A binder for this site has to cover a nonpolar patch of valine, methionine and leucine while also suiting the glutamates, aspartate and arginines around it. The site is a largely helical surface of a DUF222 domain-containing protein from Gulosibacter sediminis.

Target sequence: MSVTNFSDFSFADHSHADRLRTRFSELMGSWESLTHGRGSSEELAYSLTGADDADVLDFLQHLGAMQRQLGAAVAVVANEVAVRSDVTRGEESLARRNGCRDASDLVAEHLRVEKRDADAYVRIGKDVVGQERWNGERFVPRAPHVATALHEGELGIAHANEIVKLRHRMAPRVLEEELAEGEREIVEVAKTGMRLPDFRKVEARLEAQL

Starting minibinder, 75 residues long: GVSSSELSDRAAEVVADAISSGEYDLENGSEETLFDIAREALLELVGPDPTPDDLDRIEVFARLDARFLIRELRR

Folding the sequences together gives this model.
Amino acid sequence: MSVTNFSDFSFADHSHADRLRTRFSELMGSWESLTHGRGSSEELAYSLTGADDADVLDFLQHLGAMQRQLGAAVAVVANEVAVRSDVTRGEESLARRNGCRDASDLVAEHLRVEKRDADAYVRIGKDVVGQERWNGERFVPRAPHVATALHEGELGIAHANEIVKLRHRMAPRVLEEELAEGEREIVEVAKTGMRLPDFRKVEARLEAQL
Amino acid sequence: GVSSSELSDRAAEVVADAISSGEYDLENGSEETLFDIAREALLELVGPDPTPDDLDRIEVFARLDARFLIRELRR
Repeated sequence: MSVTNFSDFSFADHSHADRLRTRFSELMGSWESLTHGRGSSEELAYSLTGADDADVLDFLQHLGAMQRQLGAAVAVVANEVAVRSDVTRGEESLARRNGCRDASDLVAEHLRVEKRDADAYVRIGKDVVGQERWNGERFVPRAPHVATALHEGELGIAHANEIVKLRHRMAPRVLEEELAEGEREIVEVAKTGMRLPDFRKVEARLEAQL
Repeated sequence: GVSSSELSDRAAEVVADAISSGEYDLENGSEETLFDIAREALLELVGPDPTPDDLDRIEVFARLDARFLIRELRR
């Protein structure tokens, strides 16, 4: 998919709600398989005791897919909170009206997470939601490949945060076309599920070559 | 199974060895040739009957390391 213009970067075919519904349905199917189709609702820990390793790991993978899909929605909402809490709004700032210093505090309170986790959602959200023009149209997101992978539930928040930070460091030094290709490449690595310590080594190699 | 980190490390090793041994011709070779060399090595590492996930990850790391090394040597 080309992400160089707004019409190519549409989620119209697969809204956030459709994605969440799909991931939930897949998770429930995995849950039914874990119980071998029994009609009774059993306590989860008990059901897991009787499952073989493959079924446990399959269920865990579906939980992960659902978690990633929820993270995508959270990032989008966090951006909206940040837009409404911009310092230029003064007393009309959403965060201030709710007793918070900034958007990250308000997001952290509602998600019941640490400030650094909320900061990550806000940072990601800013880069994956296109900014609005004066005529109501939206720009292509700053991180279009992160935006796509996140929307599809294929990218976790920790990886997304790393990639967004990499883009911010590199943006002043490289052409946008080179930055976008690097983003695409590193997003594909993140989608393999590579753990963060090793992922950071790949990021360092990419950064050195840009 | 084989982890993504193992695939990445192996691909990097194979592409470097291909150039140093002369199996890959740096002056006249294409990126696709180096990618194919890396892909075959990763298929061997994974073993018989690779899963679709194995195949997807092999494609990612074989291409990544081929591109990175070519970019490094042609700078």

The structures and outcomes here are computed, so they are plausible estimates rather than measurements.

The binder meets the target mainly through helix 3 (contacts from Arg57 to Arg71), helped by Ser4 and Ser5 in helix 1 and Arg75 in the terminal loop. Residues numbered above 75 belong to the target. Each trial alters the working design, the best so far, and is compared with it.

Q: What happens with tryptophan in place of Ser8, threonine in place of Val60 and tyrosine in place of Arg67?

A: The modelled interface deteriorates sharply, leaving no reliable pose. Arg67 loses the charge that pairs with target Glu181 and Glu185, threonine brings a hydroxyl to the contact with Val189, and tryptophan may crowd Met194. Any could be responsible.

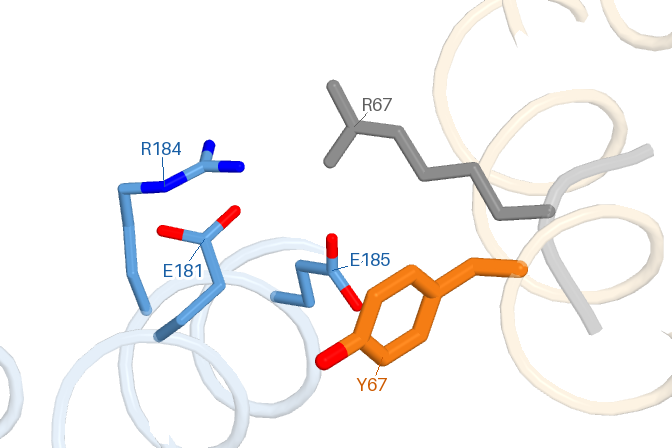
Tyrosine in place of Arg67 near Glu181 and Glu185, with the old side chain gray, the new orange and target residues blue. Here and below, any dashes link polar atoms that lie close in one sampled model; some don't hold up in repeat predictions, and the text doesn't count them.

Q: What about alanine in place of Ser5, lysine in place of Arg67 and tryptophan in place of Phe68?

A: This is computed to be favorable and becomes the working design. Trp68 keeps the packing against target Arg205, Leu206 and Gln209, reaches Val202, and hydrogen-bonds to Glu185, though the bond to Gln209 goes. Lys67 preserves both salt bridges, while Ala5 rests on Asp198 without serine's hydrogen bond. Broader packing may help, but no change is isolated.

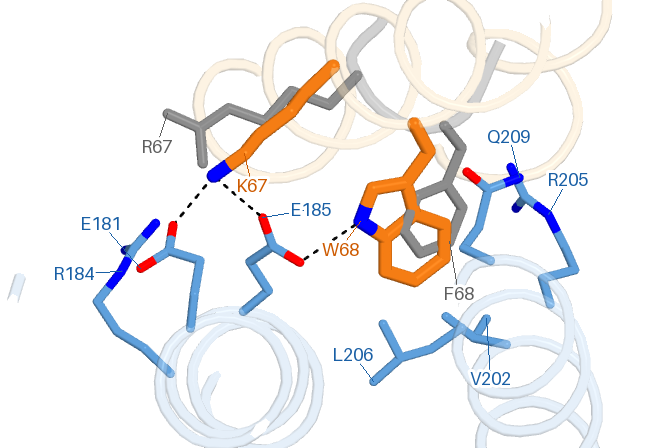
Tryptophan in place of Phe68 and lysine in place of Arg67, near Glu185 and Arg205.

Q: How do glutamine in place of Lys67, valine in place of Glu72 and methionine in place of Arg75 fare?

A: They are computed to be very unfavorable, and the binder's placement becomes uncertain. Glutamine cannot form lysine's salt bridges to Glu181 and Glu185, a plausible cost. Glu72 only grazes Gln209, whereas Arg75 hydrogen-bonds to the Ala208 backbone.

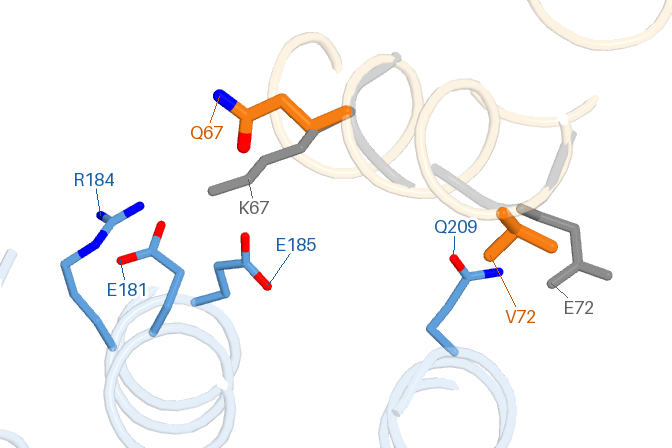
Glutamine in place of Lys67 and valine in place of Glu72, overlaid on the earlier pose near Glu185 and Gln209.

Q: What follows from histidine in place of Phe61 and phenylalanine in place of Leu64?

A: The modelled interface deteriorates badly, with no dependable arrangement. Phe61 covers target Val189, Thr192 and Met194, which probably suit polar histidine less well. A rigid ring may also fit poorly where Leu64 meets Glu185.

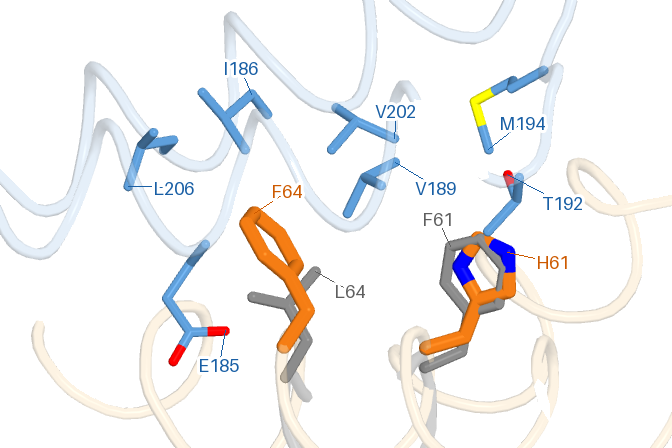
Histidine in place of Phe61 and phenylalanine in place of Leu64, near Val189 and Met194.

Q: And isoleucine in place of Ala12, arginine in place of Leu64 and isoleucine in place of Arg75?

A: The set is computed to be strongly unfavorable, and no clear pose emerges. Arg64 would bring charge close to target valines, Ile12 adds bulk near Arg205, and the bond from Arg75 to Ala208 may be lost.

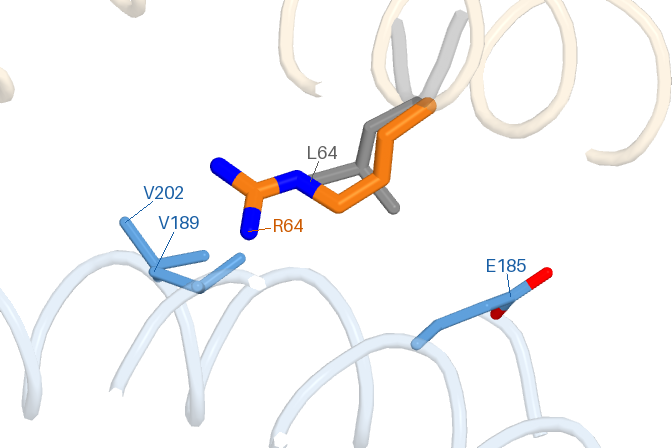
Arginine in place of Leu64, overlaid on the earlier pose near Val189 and Val202.

Q: What comes of arginine in place of Ser8 and asparagine in place of Asp65?

A: The modelled interface deteriorates greatly and cannot be placed with confidence. Ser8 lies near target Arg205, which forms a salt bridge with Asp65. Adding positive charge there while removing negative charge may cause repulsion.

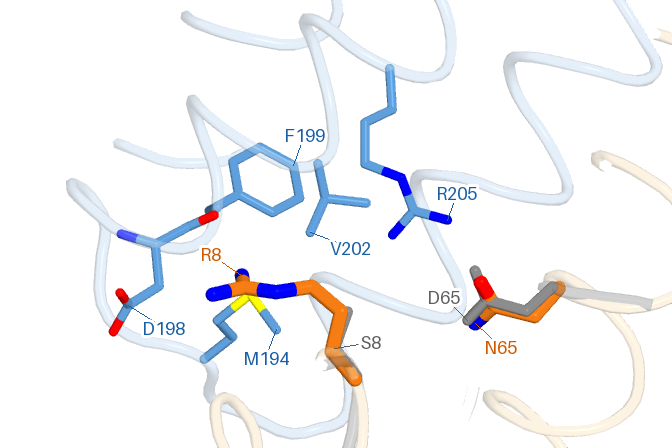
Arginine in place of Ser8 and asparagine in place of Asp65, overlaid on the earlier pose near Arg205.

Q: What about methionine in place of Asp65 and lysine in place of Trp68?

A: The pair is computed to be highly unfavorable, without a settled pose. Target Arg205 loses both its acidic partner and its aromatic neighbor, and lysine probably covers Val202 and Leu206 poorly.

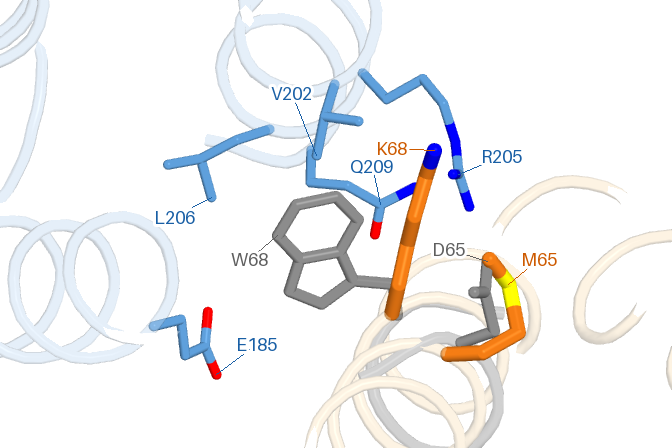
Methionine in place of Asp65 and lysine in place of Trp68, overlaid on the earlier pose near Arg205 and Leu206.

Q: How do aspartate in place of Phe61, alanine in place of Asp65 and serine in place of Arg75 fare?

A: The modelled interface deteriorates severely, and its geometry is unresolved. A carboxylate against Val189 and Met194 is likely costly, though the contacts with Arg205 and Ala208 are also at stake.

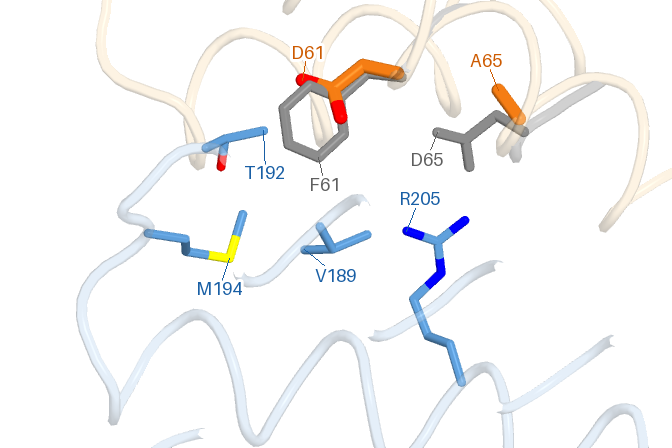
Aspartate in place of Phe61 and alanine in place of Asp65, overlaid on the earlier pose near Met194 and Arg205.

Q: What happens with phenylalanine in place of Leu64 and isoleucine in place of Arg75?

A: The result is computed to be very unfavorable, with no trustworthy pose. Crowding near Glu185 or a lost bond to Ala208 could explain it. Both changes appear in earlier setbacks, but never alone.

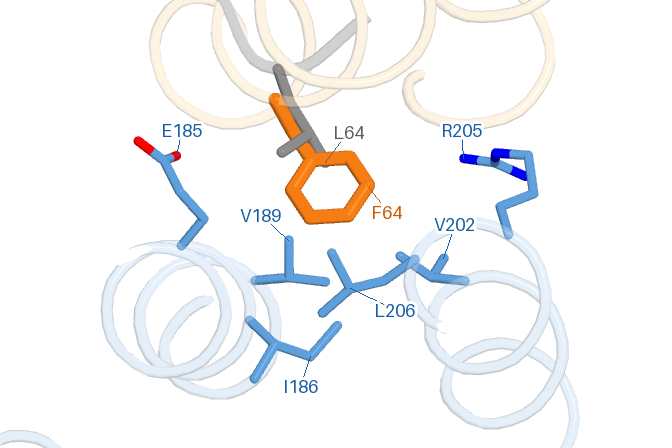
Phenylalanine in place of Leu64, near Glu185, Val189 and Val202.

Q: And phenylalanine in place of Ala5 with glutamate in place of Trp68?

A: The modelled interface deteriorates steeply, leaving the docking uncertain. Glutamate removes the ring covering Val202 and Leu206 and may repel Glu185. Phenylalanine may be too bulky beside Asp198.

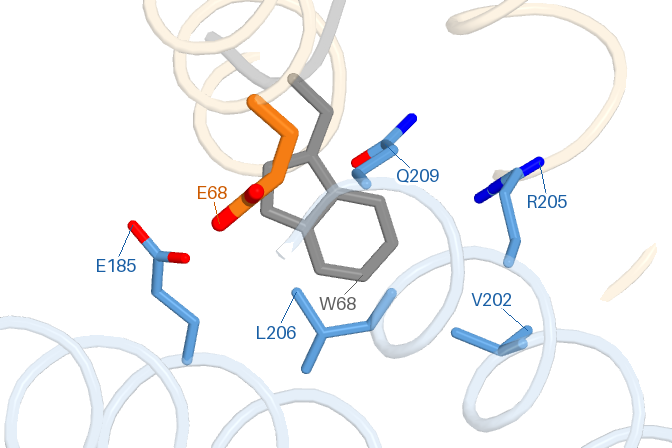
Glutamate in place of Trp68, near Glu185 and Leu206.

Q: What follows from isoleucine in place of Ser4 and alanine in place of Arg75?

A: Together they are computed to be strongly unfavorable, and no firm pose results. Ser4 hydrogen-bonds to target Thr192 and Arg75 to Ala208, and neither new side chain can form such bonds. Which change matters more is unclear.

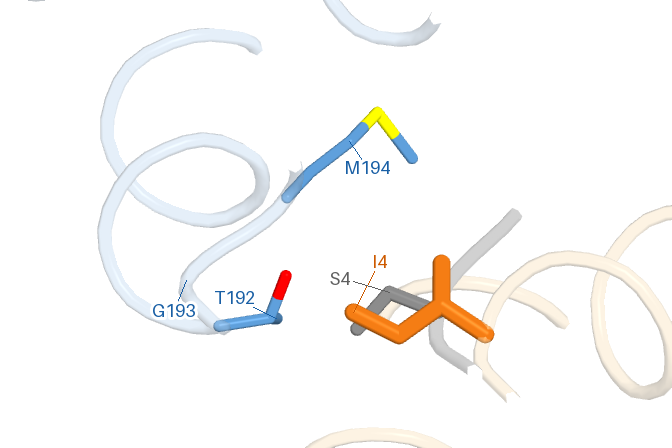
Isoleucine in place of Ser4, near Thr192 and Met194.

Q: What comes of methionine in place of Leu64 and lysine in place of Arg71?

A: The modelled interface deteriorates. Position 64 shifts its packing from Glu185 to Val202, and Lys71 hydrogen-bonds to Gln209, giving up arginine's salt bridge to Glu185. The new contacts apparently do not repay those lost.

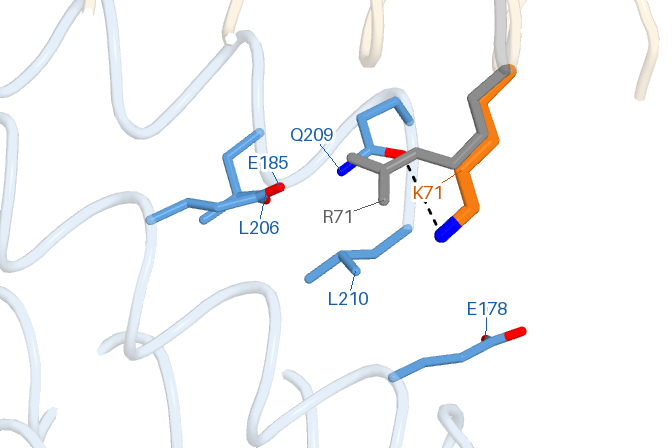
Lysine in place of Arg71, near Glu185 and Gln209.

Q: What about alanine in place of Val60, valine in place of Leu64 and alanine in place of Arg71?

A: This trial is computed to be highly unfavorable, with no reliable placement. All three side chains shrink, probably thinning the packing on Glu185, Glu188 and Val189 as well as removing the Arg71 salt bridge.

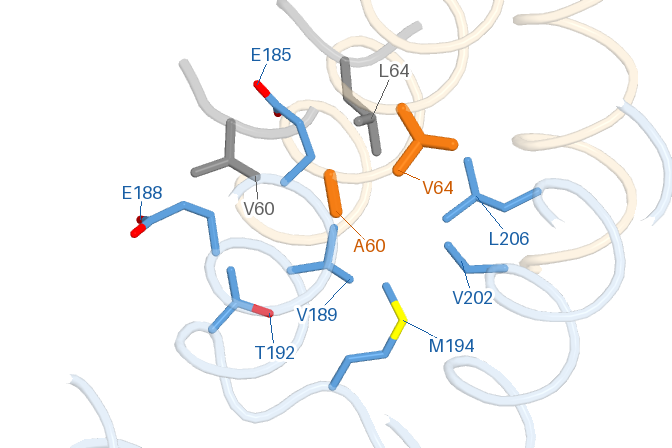
Alanine in place of Val60 and valine in place of Leu64, near Glu188 and Val189.

Q: How do glutamine in place of Leu64 and phenylalanine in place of Trp68 fare?

A: The modelled interface deteriorates sharply and lacks a clear pose. Phe68 already packs against Arg205, Leu206 and Gln209 in the starting design, so suspicion falls on Gln64, a polar amide near target valines.

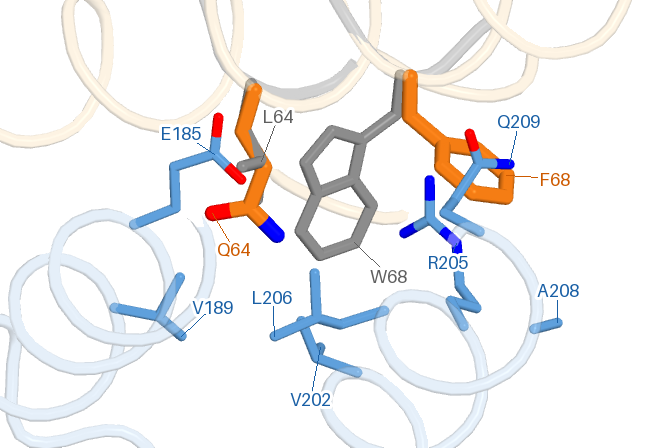
Glutamine in place of Leu64 and phenylalanine in place of Trp68, overlaid on the earlier pose near Val189 and Leu206.

Q: What happens with asparagine in place of Ser8 and phenylalanine in place of Trp68?

A: The modelled interface improves, and both changes enter the working design. Phe68 gives up tryptophan's contacts with Glu185, keeps Val202 and regains a backbone hydrogen bond to Gln209, while Leu64 returns to Val189. Asn8 only brushes Met194 and Val202, so the contacts do not clearly assign credit. The result further implicates Gln64 in the previous trial.

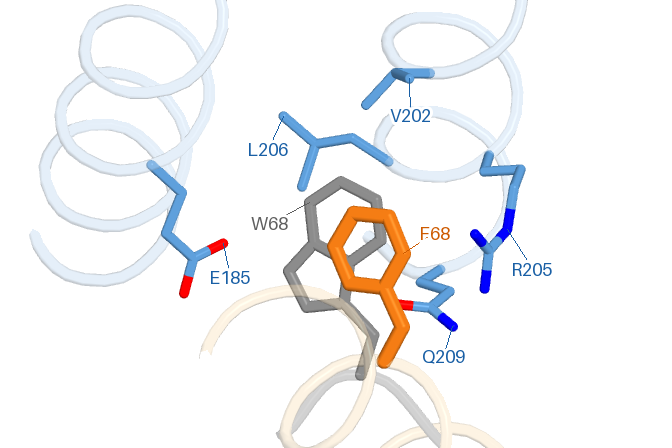
Phenylalanine in place of Trp68, near Val202, Leu206 and Gln209.

Q: And proline in place of Asp56, tyrosine in place of Phe61 and arginine in place of Lys67?

A: The combination is computed to be very unfavorable, with the pose left uncertain. Asp56 has no lasting target contact, but proline may disturb helix 3, and tyrosine adds a hydroxyl near Val189 and Met194. Arg67 is less suspect, since it pairs with Glu181 and Glu185 in the starting design.

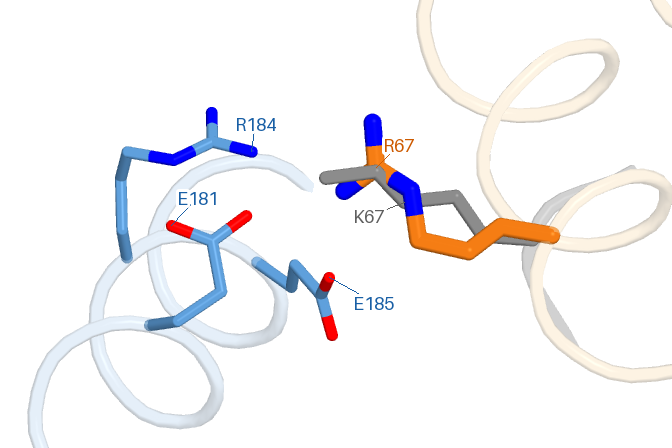
Arginine in place of Lys67, overlaid on the earlier pose near Glu181 and Glu185.

Q: What follows from proline in place of Ser4, alanine in place of Val46 and glutamine in place of Asp65?

A: These are computed to be favorable and are carried forward. Pro4 lies against Thr192 and Met194 without serine's hydrogen bond, and Gln65 replaces the salt bridge to Arg205 with a hydrogen bond. Ala46, in helix 2, makes no consistent target contact. Elsewhere, Arg57 gains a bond to the Thr192 backbone and Lys67 loses its salt bridge to Glu185. No single change can take the credit.

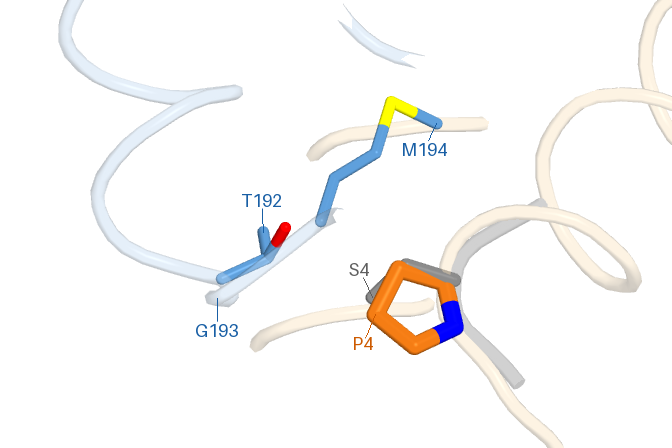
Proline in place of Ser4, near Thr192, Gly193 and Met194.

Q: What about leucine in place of Arg57 and phenylalanine in place of Leu69?

A: The modelled interface deteriorates greatly, with no dependable pose. Leucine's side chain cannot hydrogen-bond to the Thr192 backbone, and phenylalanine may crowd Arg205, which Leu69 only skims.

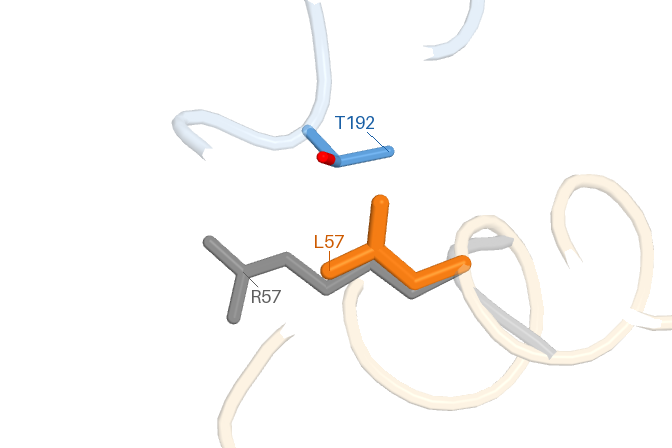
Leucine in place of Arg57, overlaid on the earlier pose near Thr192.

The best design comes from trial 17 and is computed to be far more favorable than the start, from which it differs by Pro4, Ala5, Asn8, Ala46, Gln65 and Lys67.

Final sequence: GVSPAELNDRAAEVVADAISSGEYDLENGSEETLFDIAREALLELAGPDPTPDDLDRIEVFARLQAKFLIRELRR

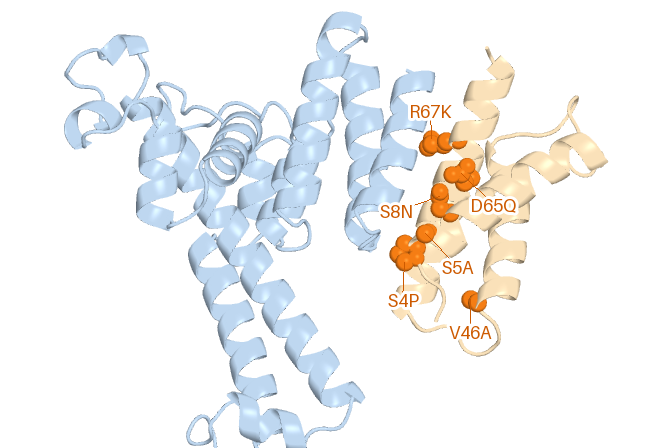
The final complex, with the target pale blue, the binder pale orange and side chains that differ from the start as orange spheres.

The predictions favor a nonpolar face on binder helix 3: Val60, Phe61 and Leu64 around target Val189, and an aromatic ring at 68, phenylalanine in the best design, over Val202, Arg205 and Leu206. Around that face, they favor a positive residue at 67 for Glu181, Arg71 for Glu185, Arg57 for the Thr192 backbone, and glutamine or aspartate at 65 for Arg205. Compact residues at 4, 5 and 8 suit the surface around Met194 and Asp198.

The predictions argue against polar or charged side chains at 61 and 64, charge at 68, reshaping Leu64, bulk at 8 and neutralizing 67 or 71. Every variant replacing Arg75 also fares poorly, although it is not among the final contacts. Because the changes come in groups, these preferences remain inferences.